# Editing an antibody Fv against an archaeal cysteine methyltransferase

The target is an archaeal cysteine methyltransferase: MSANKKQKVKEKVYFFLKKIPKGKVTTYKAIANACNISPRQVGKILSENPYYNVPCHRVVRSDGNVGGFTWEEKQNQKKKITLLKKEGVNIKGKKILNFKQVFLYP

The starting Fv, numbered sequentially along each chain: VH: QVQLQESGAEVMKPGASVKISCKATGYTFTDHLMEWVKQRPGHGLEWIGEIVPEFGETYYNEKFKGKATFTADTSSNTAYMQLSSLTSEDSAVYYCARKHGGLDYWGQGTTLTVSS VL: DIELTQSPATLSVTPGDSVSLSCRASQSISIRLHWYQQKSHESPRLLIKYASQLESGIPSRFSGSGSGTDFTLSINSVETEDFGMYFCQQSKKTPYTFGGGTKLEIK

Co-folded model of the target and the binder:
Amino acid sequence: MSANKKQKVKEKVYFFLKKIPKGKVTTYKAIANACNISPRQVGKILSENPYYNVPCHRVVRSDGNVGGFTWEEKQNQKKKITLLKKEGVNIKGKKILNFKQVFLYP
Amino acid sequence: QVQLQESGAEVMKPGASVKISCKATGYTFTDHLMEWVKQRPGHGLEWIGEIVPEFGETYYNEKFKGKATFTADTSSNTAYMQLSSLTSEDSAVYYCARKHGGLDYWGQGTTLTVSS
Amino acid sequence: DIELTQSPATLSVTPGDSVSLSCRASQSISIRLHWYQQKSHESPRLLIKYASQLESGIPSRFSGSGSGTDFTLSINSVETEDFGMYFCQQSKKTPYTFGGGTKLEIK
Repeated sequence: MSANKKQKVKEKVYFFLKKIPKGKVTTYKAIANACNISPRQVGKILSENPYYNVPCHRVVRSDGNVGGFTWEEKQNQKKKITLLKKEGVNIKGKKILNFKQVFLYP
Repeated sequence: QVQLQESGAEVMKPGASVKISCKATGYTFTDHLMEWVKQRPGHGLEWIGEIVPEFGETYYNEKFKGKATFTADTSSNTAYMQLSSLTSEDSAVYYCARKHGGLDYWGQGTTLTVSS
Repeated sequence: DIELTQSPATLSVTPGDSVSLSCRASQSISIRLHWYQQKSHESPRLLIKYASQLESGIPSRFSGSGSGTDFTLSINSVETEDFGMYFCQQSKKTPYTFGGGTKLEIK
């Protein structure tokens, strides 16, 4: 994939993610489907995100596991959990308890 | 307004320790990392390391391991850097700075002079 | 450690000139490059983050570009308040090193 095509895909991922409000989540799979790419590619794009108005912490796994998170160039799942809890998402351990109620398609 | 207020200038003897404070106001202290940067006169800037105040996690430039120790007090919104076993090489201006991608707010700097 | 080489070391210009400052990384840092200005006796001030994102409150005559290893800070029509030191910093890999700086001075 060329550098220009990669940039356009990143912008599409960011566009859909900006639509997910506080207290809601989406999944790597849902974003991947919307952008016609793999969930793994979504994960890589999110780890590289330089924009603070793109809520990467709101993208979780389809099984309700919060998944990984890159924050300030560091892997920090604790930060992801803290951000989601502050937004009203009920989490026990690494799992979202009310997943169906907070899940949104992009 | 975001503000980082550092403690005042220090004059110290070789072998002593010093603790520089950095009080944060105008934002939620636990939402951002705090970095520490060294600047000697006529020299560039050196990254010392950073602390995650929310969790107490610290990351050091290997060059400063054993020299610098970071702590944070979330009840007073204050970050600290302790420098130990001071030598003349530690004479510099020391900044705390808030991380938000880049270092978007800086303290005023703390001048440390180490002389015999 | 990732080394950042800034050039030129000194840039002498007349107000109104347009200038470019270079920062070159010893290995790819993607867009994880930030630009700072430091005037005499002041703390550094963030101008640009992530290679090209202009910070709030920074005049639009400043812009940044580049990715990978080669980065540029551009000042369109230098003003007298712009004279001072300019530093780049990478945040790709610890330690988050700074460049040696470029001094922008009046001709």

All structures and effects on binding here are computed predictions, presumably reasonable but never measured.

## 1. VH V52D

Against the starting design, our first reference, the VH V52D variant wins on predicted affinity. In CDR-H2, Val52 rests against target Trp71, whereas Asp52 forms a salt bridge with target Lys79. The charge pair apparently outweighs both the lost packing and a lost hydrogen bond from VH Glu57 to target Asn76. This design becomes the reference.

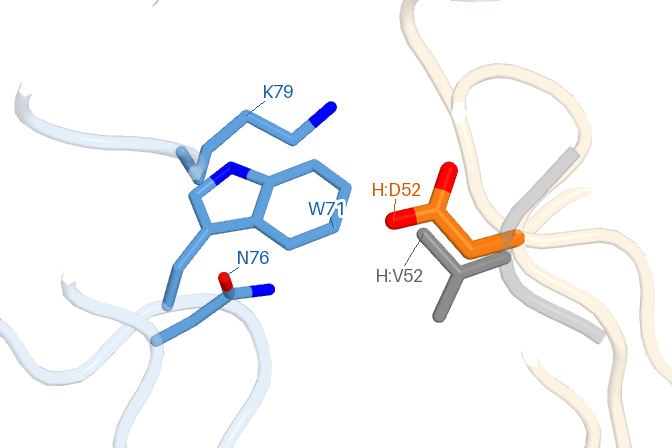
VH V52D near target Trp71, Asn76 and Lys79, with the old side chain gray, the new one orange and target residues blue. Each close-up shows one of several predicted models, with close polar atoms joined by dashes; the text counts only contacts that most of the models share.

## 2. VH E57D and VL R32K/Q53D

The VH E57D plus VL R32K/Q53D mutant is expected to bind far less avidly than the reference. VH Asp57 keeps the salt bridge to target Lys78, and VL Lys32 keeps the one to target Glu73. However, lysine lacks arginine's branched head and loses its hydrogen bonds to the backbone of target Ser47 and Glu48. VL Asp53 likewise loses glutamine's bond to the target Pro50 backbone, and most of its contact with target Tyr51. These backbone bonds may matter, though no edit is isolated. None is kept.

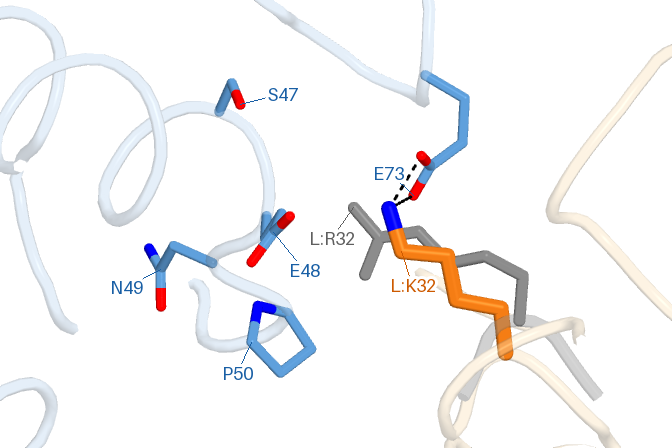
VL R32K beside target Ser47, Glu48 and Glu73.

## 3. VL S91V

Following VL S91V, predicted affinity is roughly maintained. In CDR-L3, serine only grazes target Glu73, while valine packs against it. A nonpolar contact with a charged residue plausibly adds little, and the reference keeps serine.

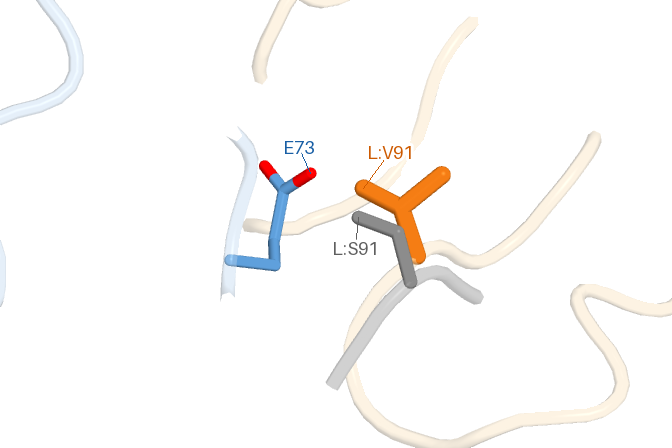
VL S91V beside target Glu73.

## 4. VH D31M and VL S30K/T94D

The computed verdict on VH D31M with VL S30K/T94D is improved binding. In CDR-H1, Asp31 hardly reaches the target, but Met31 lies against Leu83 and Lys86 on a target helix. Two previously idle VL positions gain salt bridges: Lys30 with target Glu48, and Asp94 with target Lys74. VH Glu54 also gains a hydrogen bond to target Thr82. Any of these could contribute, and all three edits enter the reference.

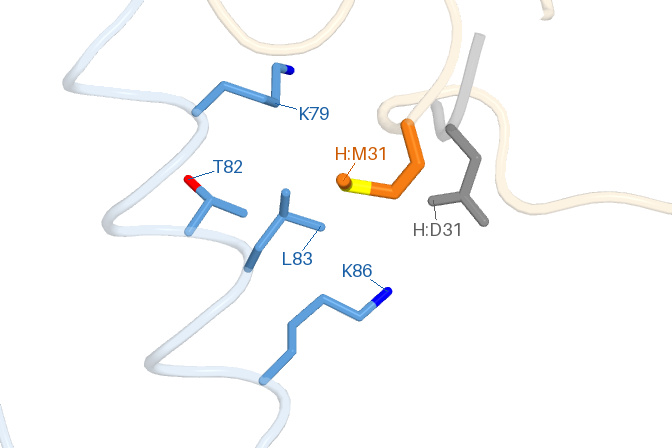
VH D31M near target Lys79, Thr82, Leu83 and Lys86.

## 5. VH L33I/E57V

According to the structural model, VH L33I/E57V increases binding. Ile33 in CDR-H1 contacts target Trp71 and Glu72, as leucine does. Val57 in CDR-H2 gives up the salt bridge to target Lys78 and finds no steady partner. Nearby, however, VH Asp52 gains a hydrogen bond to target Asn76, and VH Phe55 settles against target Lys79. The benefit may therefore come indirectly, from a better-seated loop. Both edits are carried forward.

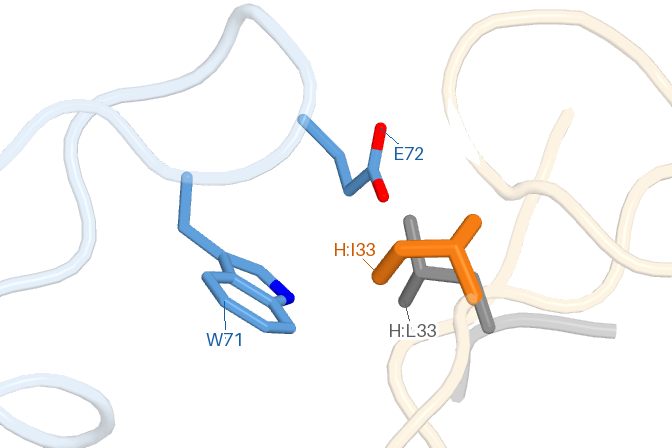
VH L33I beside target Trp71 and Glu72.

## 6. VH M31D

Applied to this binder, VH M31D is predicted to be detrimental to binding. Methionine spans target Lys79, Leu83 and Lys86. Aspartate trades that packing for a salt bridge to target Lys86, and VH Asp52 loses its bridge to target Lys79. This lone reversion suggests that the patch, leucine plus the hydrocarbon stems of lysines, prefers nonpolar coverage to another charge. Methionine stays.

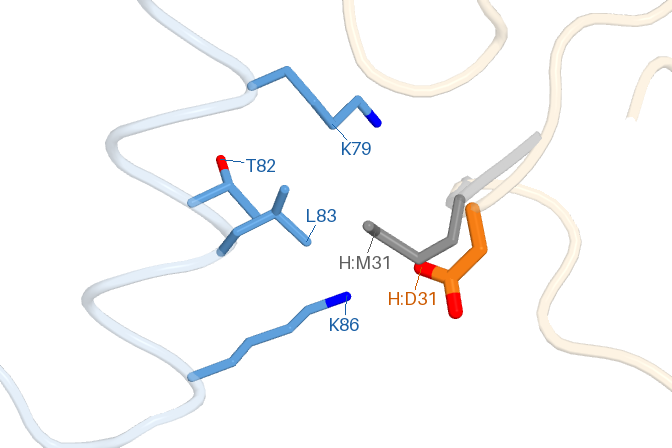
VH M31D near target Lys79, Leu83 and Lys86.

## 7. VH H100R and VL K30S/K49F

The VH H100R plus VL K30S/K49F variant about ties with the reference on predicted affinity. VH Arg100 leans on target Tyr52 as histidine does. In the VL framework, Phe49 packs against that tyrosine, which lysine only brushes, while VL Ser30 gives up both the bridge to target Glu48 and an unfavorable closeness to target Lys44. Gains and losses may cancel. The reference is unchanged.

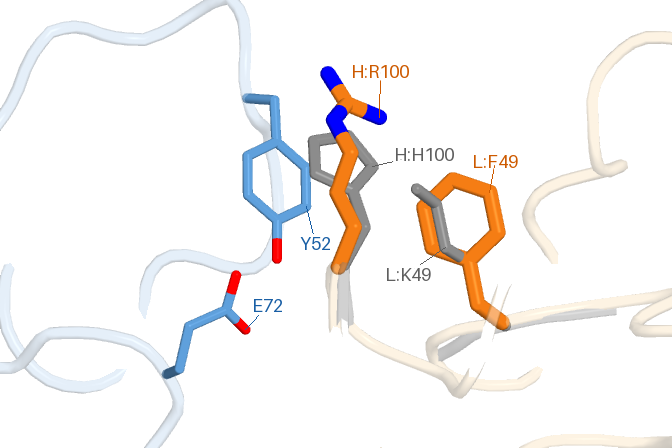
VH H100R and VL K49F near target Tyr52 and Glu72.

## 8. VH K99I/G101P and VL Y50W

The VH K99I/G101P plus VL Y50W mutant should, by prediction, bind much less avidly than the reference. The variant cannot be placed reliably, so its contacts are unknown. In the reference, VH Lys99 touches target Glu72, the VH Gly101 backbone hydrogen-bonds to target Tyr52 and Glu72, and VL Tyr50 contacts target Pro50 and Glu73. Proline lacks an amide hydrogen and could disrupt CDR-H3, but the other edits may share the blame. All are dropped.

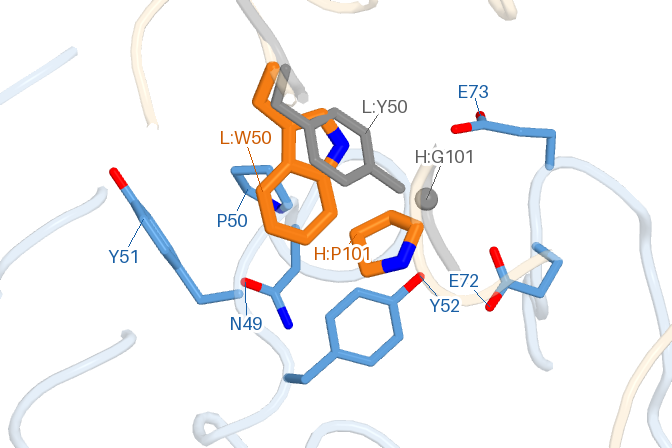
VL Y50W and VH G101P laid onto the reference pose, near target Pro50, Tyr52, Glu72 and Glu73.

## 9. VH D52N

Following VH D52N, modelled affinity decreases sharply. Asparagine is about aspartate's size but neutral, and it loses both the bridge to target Lys79 and the hydrogen bond to target Asn76. VH Thr30, Met31 and Glu54 also lose contacts along the target helix, suggesting that the charge anchors this whole region. Aspartate stays.

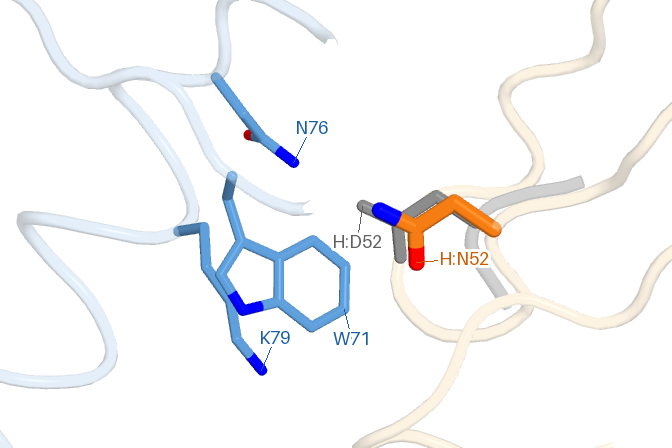
VH D52N near target Trp71, Asn76 and Lys79.

## 10. VH M31D/D52V and VL I29V

The predicted verdict on VH M31D/D52V with VL I29V is greatly reduced binding. VH Asp31 again swaps packing for a bridge to target Lys86, and VH Val52 returns to target Trp71, abandoning target Asn76 and Lys79. VL position 29 has no steady contact either way. The two reversions are the likely cause, given designs 1 and 6, and nothing is kept.

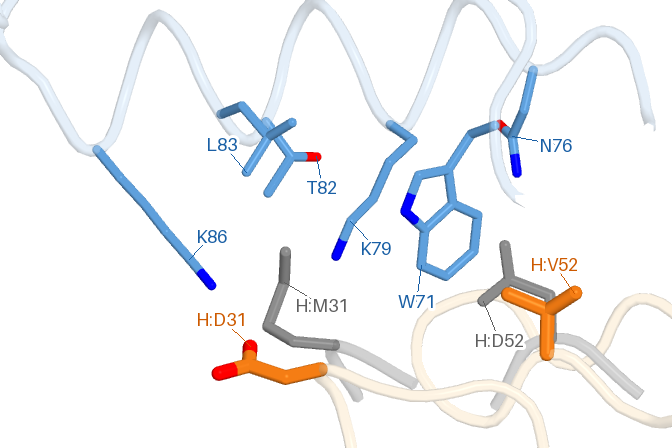
VH M31D/D52V near target Trp71, Asn76, Lys79, Leu83 and Lys86.

## 11. VH E54D/K99N and VL D94E

According to the model, VH E54D/K99N with VL D94E strongly decreases binding. No trustworthy pose emerges, so new contacts cannot explain the result. In the reference, VH Glu54 reaches target Lys79 and Thr82, and VL Asp94 pairs with target Lys74. The lengths of these acids may matter, or the cause may be losing VH Lys99, also replaced in design 8. The reference stands.

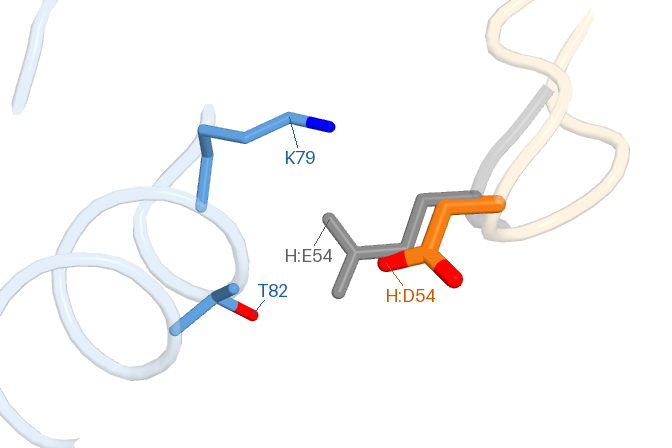
VH E54D laid onto the reference pose, beside target Lys79 and Thr82.

## 12. VH G101F

VH G101F is predicted to be highly detrimental to binding. The ring lies against target Pro50, Tyr51 and Tyr52, but glycine's backbone hydrogen bonds disappear, and VL Arg32 loses hold of target Glu48. Bulk here probably prevents the close approach of CDR-H3, so glycine is retained.

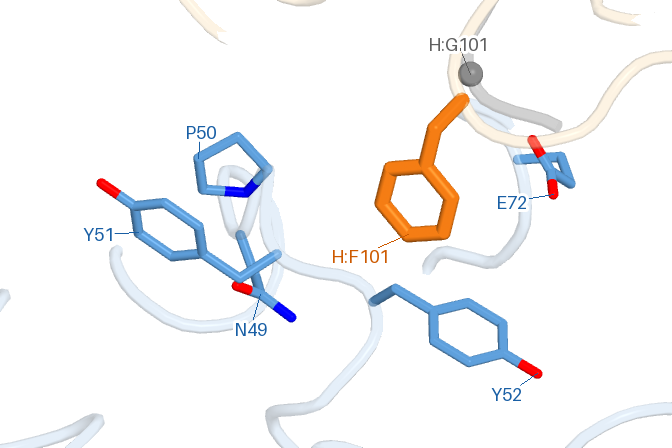
VH G101F near target Pro50, Tyr51, Tyr52 and Glu72.

## 13. VL Y96E

Against the reference, the VL Y96E variant roughly ties on computed affinity. The CDR-L3 tyrosine hydrogen-bonds to target Lys74, while glutamate makes no lasting contact. The bond seems dispensable, perhaps because VH Glu50 and VL Asp94 already engage that lysine. The edit is not adopted.

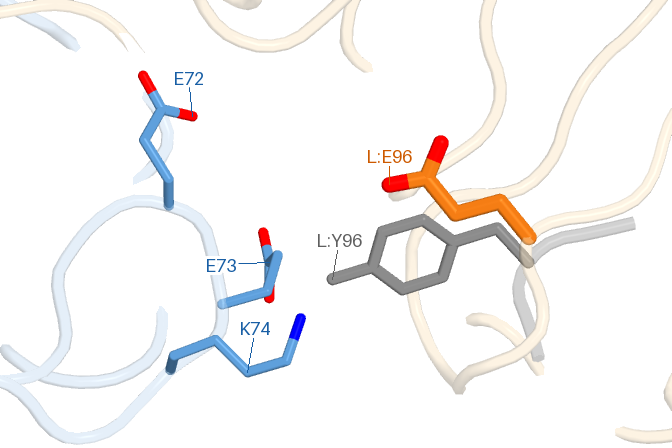
VL Y96E near target Glu72, Glu73 and Lys74.

## 14. VH Y59E

The VH Y59E mutant is expected to bind far less avidly than the reference. This CDR-H2 tyrosine lies against target Lys74, whereas glutamate scarcely reaches it and forms no salt bridge. The lysine appears to need a surface to rest on more than another nearby acid. Tyrosine stays.

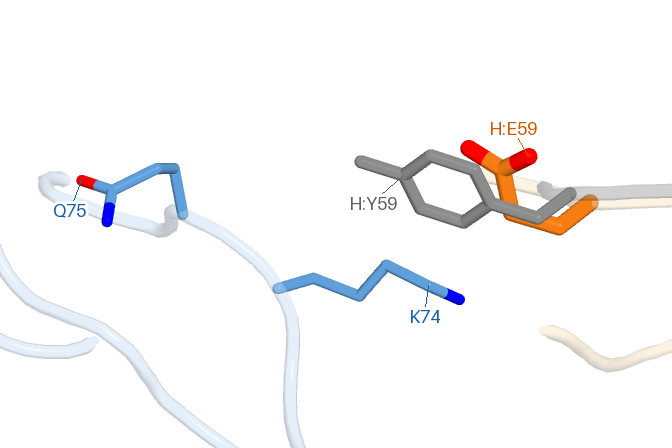
VH Y59E beside target Lys74 and Gln75.

## 15. VH H100W

Following VH H100W, predicted affinity decreases. Tryptophan keeps histidine's contact with target Tyr52 and adds one with target Trp71, so the contacts do not explain the loss. The reference keeps histidine in CDR-H3.

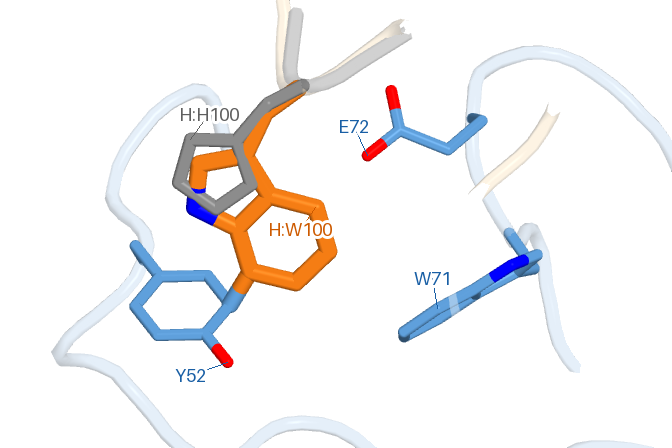
VH H100W near target Tyr52, Trp71 and Glu72.

## 16. VH E50Y

The modelled verdict on VH E50Y is much weaker binding. In CDR-H2, tyrosine replaces a salt bridge to target Lys74 with simple packing, and VH Tyr59 loses its own contact with that lysine. The ring apparently cannot make up for either loss. Glutamate stays.

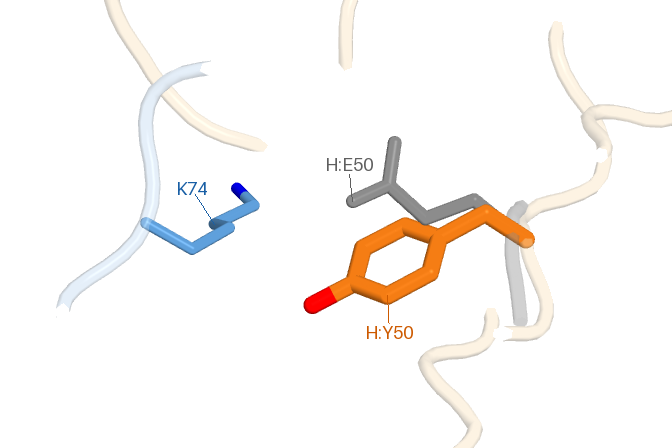
VH E50Y beside target Lys74.

## What the target wants

The best design overall is design 5, carrying VH D31M/L33I/V52D/E57V and VL S30K/T94D. Its interface is modelled with confidence, and it is predicted to bind far better than the start.

Its sequence: VH: QVQLQESGAEVMKPGASVKISCKATGYTFTMHIMEWVKQRPGHGLEWIGEIDPEFGVTYYNEKFKGKATFTADTSSNTAYMQLSSLTSEDSAVYYCARKHGGLDYWGQGTTLTVSS VL: DIELTQSPATLSVTPGDSVSLSCRASQSIKIRLHWYQQKSHESPRLLIKYASQLESGIPSRFSGSGSGTDFTLSINSVETEDFGMYFCQQSKKDPYTFGGGTKLEIK

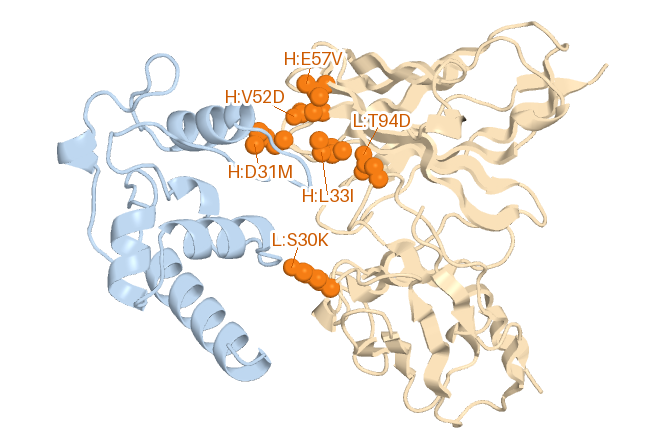
The final complex, with the target pale blue, the binder pale orange and side chains that differ from the start as orange spheres.

Along the target helix from Lys79 to Lys86, the predictions favor a negative charge at VH Asp52 and a flexible nonpolar side chain at VH Met31, with VH Glu54 and Phe55 alongside. Around target Lys74, they favor an acid at VH 50 and an aromatic ring at VH 59, with VL Asp94 a possible help. Near target Tyr52 and Glu72, they favor glycine at VH 101 and its backbone hydrogen bonds. VL Arg32, VL Gln53 and VH Lys99 look worth keeping, although that evidence comes only from combined edits.

VL positions 91 and 96 tolerate the substitutions tried. The predictions argue against neutralizing VH Asp52 or Glu50, putting large rings at VH 100 or 101, and trading good packing for an acid merely because a target lysine is close.